Q: The target is a DUF4387 domain-containing protein from Alphaproteobacteria: MARVSEIAAKVRSKNAGPFWLTIDIFCGSAEAFDRLRGALGDDRVARALGCAPAALKRFDIAELSVIKFSLPRPQVQGSIRDRDMHGASFANLVAELEIEDA

The starting design is a 92-residue minibinder: SASPEEIKAFRALLKAMMKADNAKPAMVALKKMKKLAKKGLKASGGSPVMRDIMDAFNEYEKEVNGTDDEKDQKELLAEYLADVWSIIMQHQ

Predicted starting complex, target first:
Amino acid sequence: MARVSEIAAKVRSKNAGPFWLTIDIFCGSAEAFDRLRGALGDDRVARALGCAPAALKRFDIAELSVIKFSLPRPQVQGSIRDRDMHGASFANLVAELEIEDA
Amino acid sequence: SASPEEIKAFRALLKAMMKADNAKPAMVALKKMKKLAKKGLKASGGSPVMRDIMDAFNEYEKEVNGTDDEKDQKELLAEYLADVWSIIMQHQ
Repeated sequence: MARVSEIAAKVRSKNAGPFWLTIDIFCGSAEAFDRLRGALGDDRVARALGCAPAALKRFDIAELSVIKFSLPRPQVQGSIRDRDMHGASFANLVAELEIEDA
Repeated sequence: SASPEEIKAFRALLKAMMKADNAKPAMVALKKMKKLAKKGLKASGGSPVMRDIMDAFNEYEKEVNGTDDEKDQKELLAEYLADVWSIIMQHQ
């Protein structure tokens, strides 16, 4: 078993306007992309991020070896003040997911 | 929303820009993408899709011009292209 962070070159998250968050998995190779897109289910990622599966949008971009997720920003009163931590917190939640071997 | 022809054109441009993904070709690809987005905006009469692509493009241009690190510039280009992809797919 390996973590997403051990397979992908980088995992980043950022605000997309005031109401949306995006998470990009830069897989770094076509092999890593195929492995990660086959192993990461939407339900699992949504659970890790604390969002409804229907609210999670996913784009598997083979040309870039990128898997992109888009979701509504979480509605937690305390976390809104920590906007700079959104990038590290949400990326880490995906980066720490464990992947079974292909 | 974006037409099938526009989507096909942006996918083709995306592939071309990925082949030109070092520092100088990335800046050339940036300028070509900006021209395509601006042309699409005029043709579409200001469609939300083309406006979103132009906004993402202007933000990317600021960020890439704010660094001299070629690794950073390559990552910023990939992030911008992923943003454009998702904008197009959300409006299908």

How does it sit on the target?

A: Every structure and outcome here is computed rather than measured. Binder helix 4 lies across the target's strands, where its Glu75, Glu79 and Asp83 form salt bridges with a basic patch of Lys10, Arg12, Lys14 and Lys68. The same helix covers the target's hydrophobic Phe26, Phe59, Ile61 and Leu64, while helix 1 leans against target Glu63 and Leu64.

Q: What does p.Glu79Phe + p.Ala82Gln do in binder helix 4?

A: This mutant greatly underperforms the start in silico. Glu79 loses its salt bridges to target Arg12 and Lys14, and Ala82, which grazes target Ile61, Leu64, Val66 and Lys68, becomes larger and polar. No reliable pose emerges, so the new contacts are unknown.

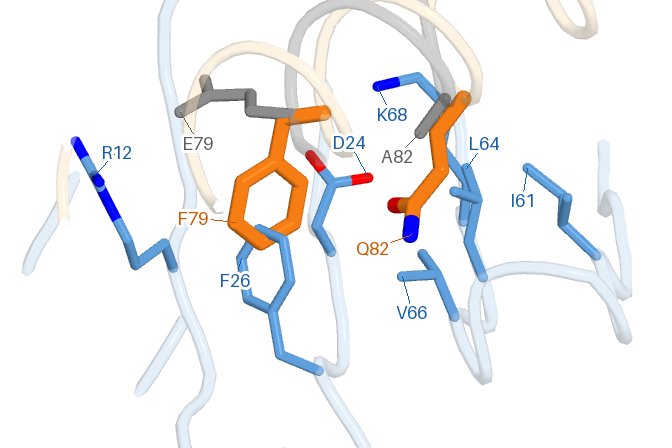
The p.Glu79Phe + p.Ala82Gln mutant is overlaid on the earlier pose, with old side chains gray, new ones orange and target residues, including Arg12, Phe26 and Leu64, blue. Dashes in these pictures mark polar contacts in a single prediction; the text follows the consensus of the predictions, so the two can differ.

Q: And p.Ala82Trp?

A: It too falls far below the start, with no dependable placement. Tryptophan could suit hydrophobic neighbors, but probably cannot fit where alanine's methyl group sits.

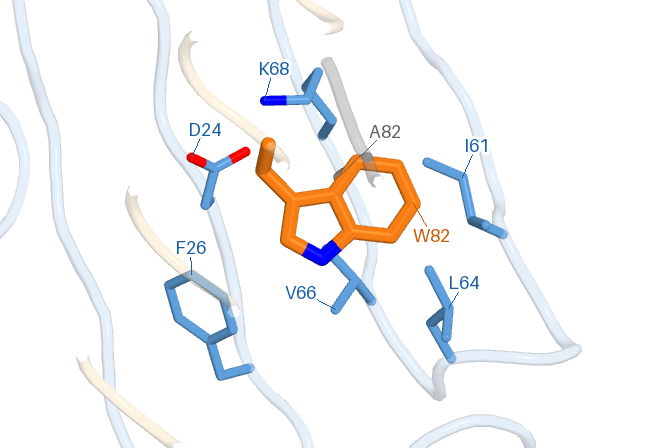
The p.Ala82Trp swap is shown with target Phe26, Ile61, Leu64 and Val66.

Q: What about p.Ala82Gln alone?

A: It underperforms heavily, again without a trustworthy pose, suggesting that position 82 has little room. Since this swap is so damaging alone, the earlier pair says little about Phe79.

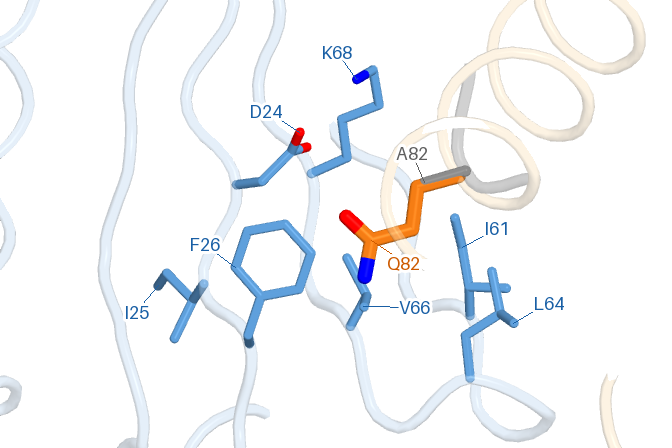
The p.Ala82Gln mutant is overlaid on the earlier pose near target Phe26, Val66 and Lys68.

Q: How does p.Lys24Gly + p.Trp85His fare?

A: It outperforms the start in silico and becomes the best design so far. On helix 4, Trp85 rests against target Ile61 and Glu63, whereas His85 meets Phe59, Ile61 and Lys68. The pose shifts: binder Ala82 gains contact with target Phe26 and a backbone hydrogen bond to Lys68. Binder Glu79 trades its salt bridge with target Lys14 for one with Lys10, which binder Glu75 releases, and escapes the like charge of target Asp24. Loop position 24 makes no lasting contact either way, so His85 is the likelier cause, though neither swap is isolated.

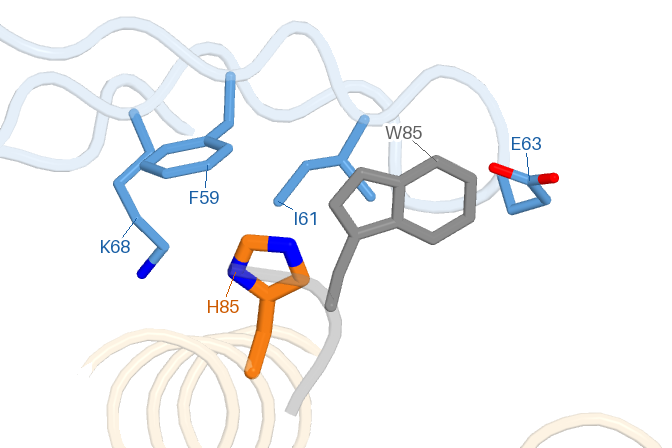
The p.Trp85His swap is shown with target Phe59, Ile61, Glu63 and Lys68.

Q: On that design, what about p.Ala78Gly + p.Glu79Arg?

A: The mutant underperforms by a wide margin and has no credible pose. Ala78 lightly touches target Phe26, and Glu79 pairs with target Lys10 and Arg12. Arginine may be repelled there and glycine may loosen helix 4, but their effects cannot be separated.

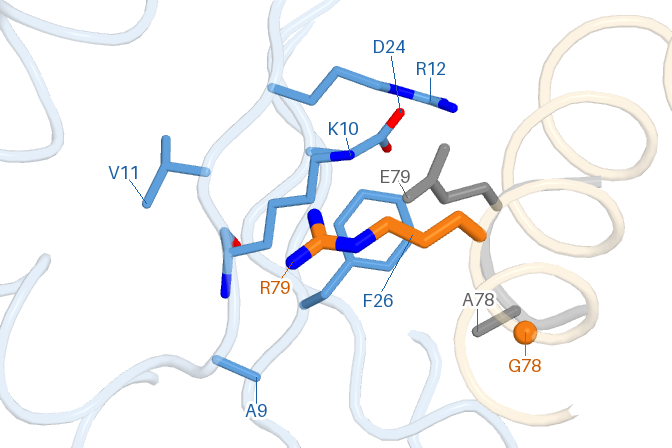
The p.Ala78Gly + p.Glu79Arg mutant is overlaid on the earlier pose near target Lys10, Arg12 and Phe26.

Q: What comes of p.Glu75Gln?

A: It strongly outperforms the best design so far in silico and is carried forward. In the shifted pose, Glu75 on helix 4 has no stable partner, while Gln75 lies against target Phe26. A neutral amide probably suits that aromatic surface better than a charge that needs water around it.

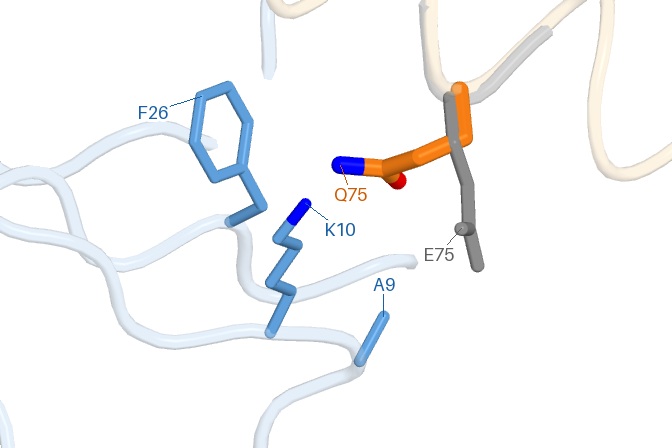
The p.Glu75Gln swap is shown with target Ala9, Lys10 and Phe26.

Q: And p.Phe10Ile + p.Ser86Trp?

A: This pair underperforms badly. Ser86 on helix 4 hydrogen-bonds to target Lys68; tryptophan gives up that bond and spreads over target Ala16, Trp20, Thr22, Phe59, Lys68 and Ser70. On helix 1, position 10 loses its faint contact with target Ile61 and Leu64. The pose moves, and binder Leu14 and Met17 leave Leu64 as Met18 reaches it. Either swap could be responsible.

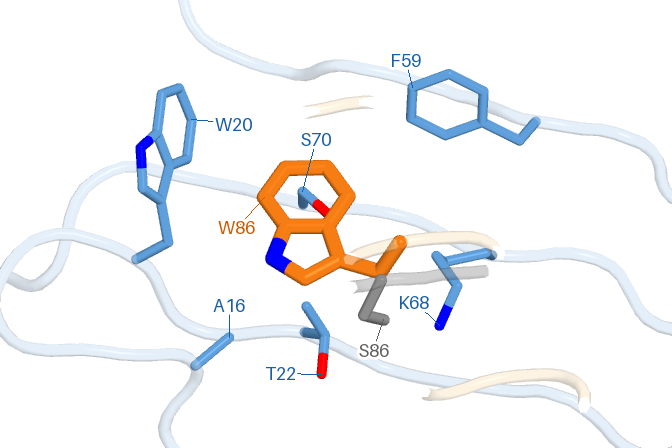
The p.Ser86Trp swap is shown with target Trp20, Phe59 and Lys68.

Q: What happens with p.Met89Phe?

A: It performs about the same in silico, so methionine stays. Near the end of helix 4, Met89 sits against target Phe59, which phenylalanine only brushes.

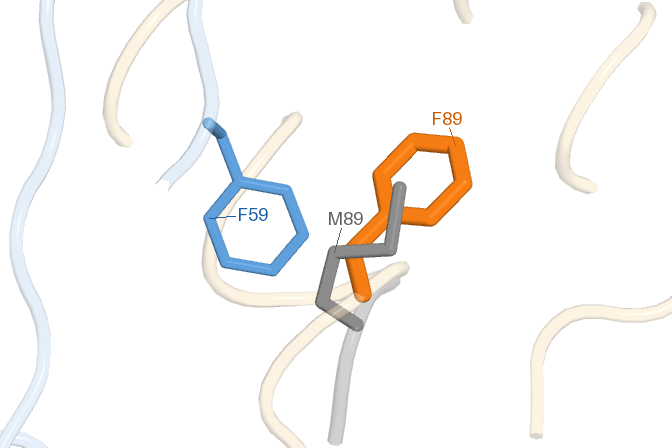
The p.Met89Phe swap is shown with target Phe59.

Q: How about p.Leu81Tyr?

A: It greatly underperforms the best design so far. Both side chains reach target Leu64 from helix 4, but with tyrosine, binder Leu14 loses target Glu63 and Leu64. The ring may fit this junction of helices less well than leucine.

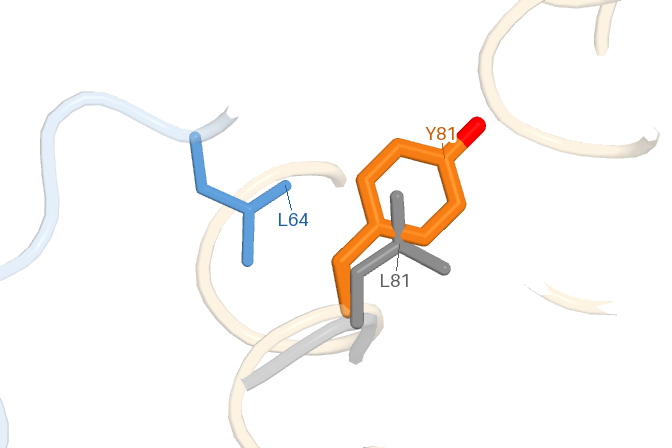
The p.Leu81Tyr swap is shown with target Leu64.

Q: What does p.Tyr60Phe do on helix 3?

A: In silico, it underperforms sharply. Tyr60 hydrogen-bonds to target Arg12, while phenylalanine makes no persistent contact. Only the hydroxyl is removed, which suggests that this bond matters.

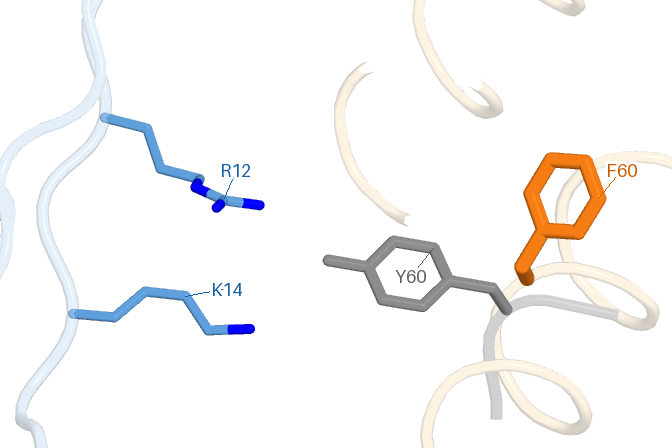
The p.Tyr60Phe swap is shown with target Arg12 and Lys14.

Q: And p.His85Asp?

A: That mutant underperforms by a large margin. Histidine nestles against target Phe59, Ile61 and Lys68, whereas aspartate just skims the latter two, and the bond from binder Tyr60 to target Arg12 disappears. A short, charged side chain probably suits this largely hydrophobic patch poorly.

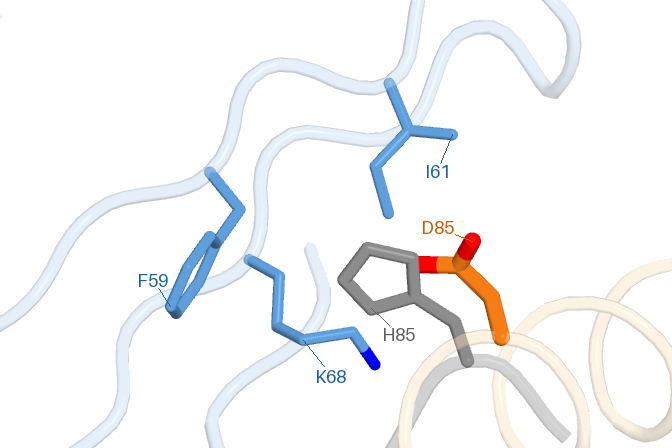
The p.His85Asp swap is shown with target Phe59, Ile61 and Lys68.

Q: How does p.Phe10Val + p.Glu79Arg compare?

A: It underperforms the best design so far. Arg79 forfeits the salt bridges to target Lys10 and Arg12 and lies against Asp24, Phe26 and the like-charged Lys14. Val10 is out of contact. In the altered pose, binder Asp72 and Gln75 pick up target Arg12, but binder Leu14 and Met17 lose their contacts. Charge reversal is a plausible cause, though it is not isolated.

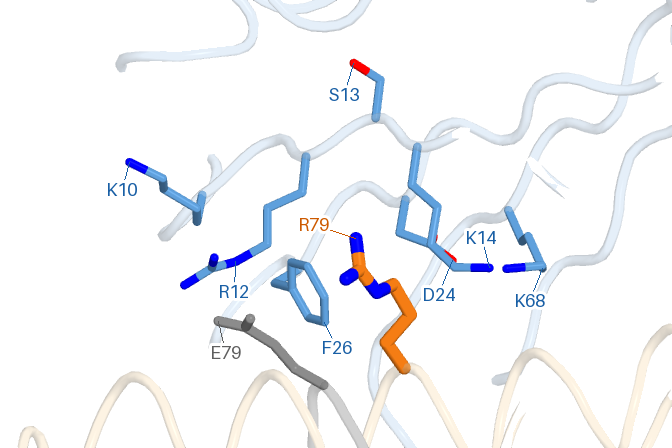
The p.Glu79Arg swap is shown with target Lys10, Arg12, Lys14, Asp24 and Phe26.

Q: What about p.Met18Ser + p.Ala82Gly?

A: The pair underperforms severely in silico. Position 18 on helix 1 still touches target Glu63. Gly82 keeps the backbone bond to target Lys68 but loses Phe26. The missing methyl group, a floppier helix or the smaller side chain at 18 could each contribute.

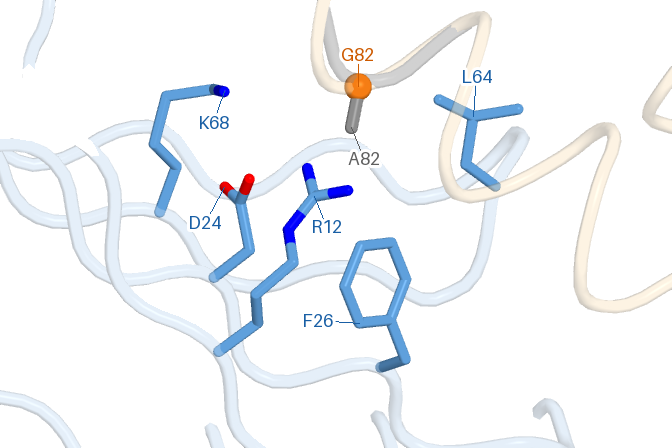
The p.Ala82Gly swap is shown with target Phe26 and Lys68.

Q: And p.Leu81Phe?

A: Like tyrosine, it underperforms heavily. Contact with target Leu64 persists, so the contacts do not explain the drop. Together, the two mutants point to the ring's shape or bulk more than to tyrosine's hydroxyl.

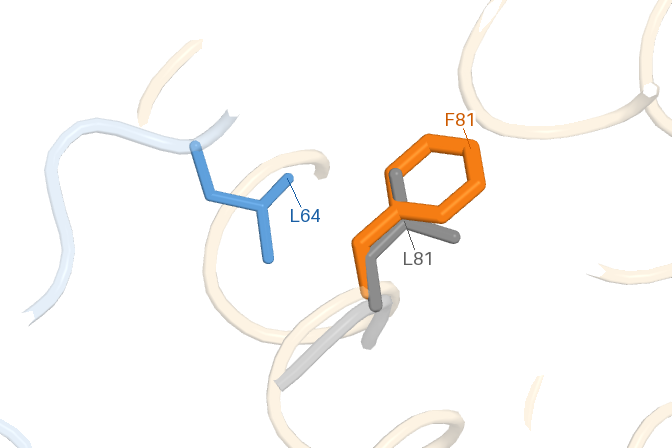
The p.Leu81Phe swap is shown with target Leu64.

Q: What does p.Asp21Tyr do?

A: It outperforms the best design so far in silico and takes its place. Asp21 on helix 1 has no regular partner, while tyrosine lies against target Leu64, plausibly covering more hydrophobic surface. Binder Met18 also reaches Leu64, Asn22 hydrogen-bonds to the backbone of target Glu63, and Gln90 meets target Ala16. Binder Leu14 and Met17 lose their contacts.

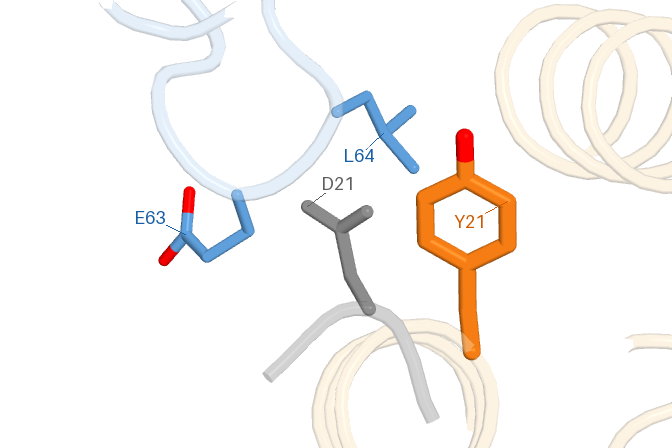
The p.Asp21Tyr swap is shown near target Glu63 and Leu64, with the old binder overlaid on the new pose.

Q: How about p.Glu5Lys?

A: The prediction is essentially unchanged, and Glu5 stays. Neither residue engages the target from this early part of helix 1.

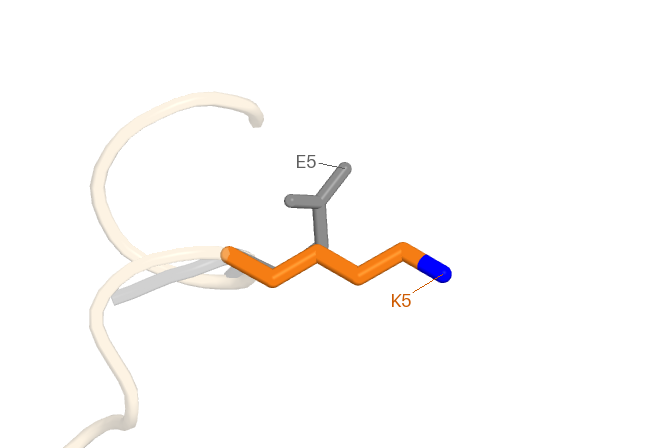
The p.Glu5Lys swap is shown with no target residue near enough to draw.

Q: And p.His85Val?

A: It comes out about level in silico, so histidine remains. Valine keeps target Ile61 and Lys68 but loses Phe59. Position 85 apparently needs no ring, which supports charge or polarity, more than size, as aspartate's problem.

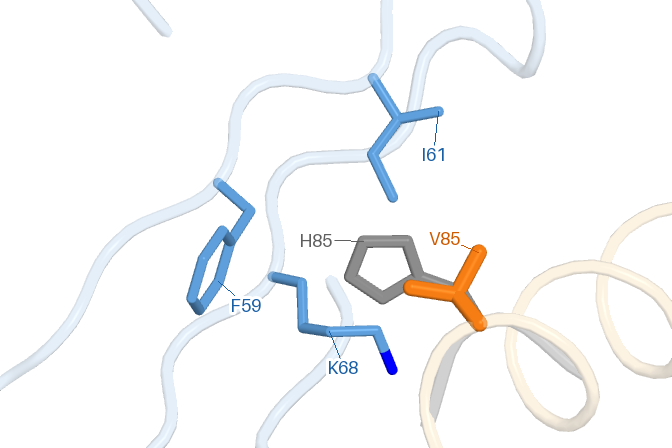
The p.His85Val swap is shown with target Phe59, Ile61 and Lys68.

Q: Which design is best overall?

A: The one carrying p.Asp21Tyr + p.Lys24Gly + p.Glu75Gln + p.Trp85His, which far outperforms the start in silico and has a confidently predicted interface: SASPEEIKAFRALLKAMMKAYNAGPAMVALKKMKKLAKKGLKASGGSPVMRDIMDAFNEYEKEVNGTDDEKDQKQLLAEYLADVHSIIMQHQ

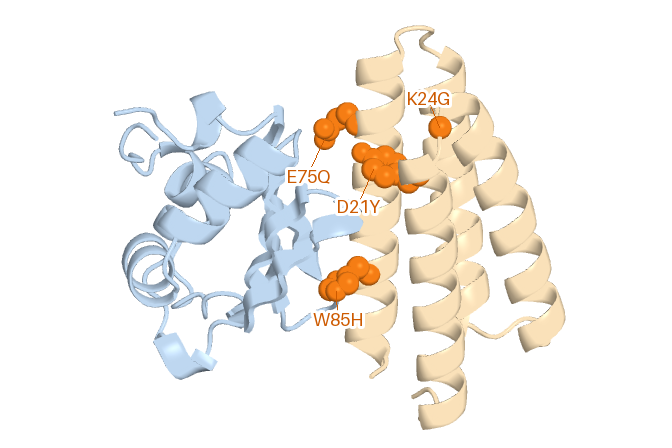
The final complex is shown with the target pale blue, the binder pale orange and side chains that differ from the start as orange spheres.

Q: What does this target want from a binder?

A: The predictions favor a closely fitting helix with polar partners for the basic patch. Binder Glu79 and Asp83 pair with target Lys10, Arg12 and Lys14, while binder Tyr60 and Ser86 hydrogen-bond to target Arg12 and Lys68, respectively.

Against target Phe26, they favor neutral Gln75 and small Ala78 and Ala82. Target Leu64 is best served by binder Leu81, Tyr21 and Met18, and target Ile61 by histidine or valine at 85, with binder Met89 covering the neighboring Phe59.

They disfavor larger side chains at binder position 82, aromatic rings at 81, aspartate at 85 and loss of the hydroxyl at 60. Arginine at 79, tryptophan at 86 and glycine at 78 or 82 also look risky, though that evidence comes only from paired swaps.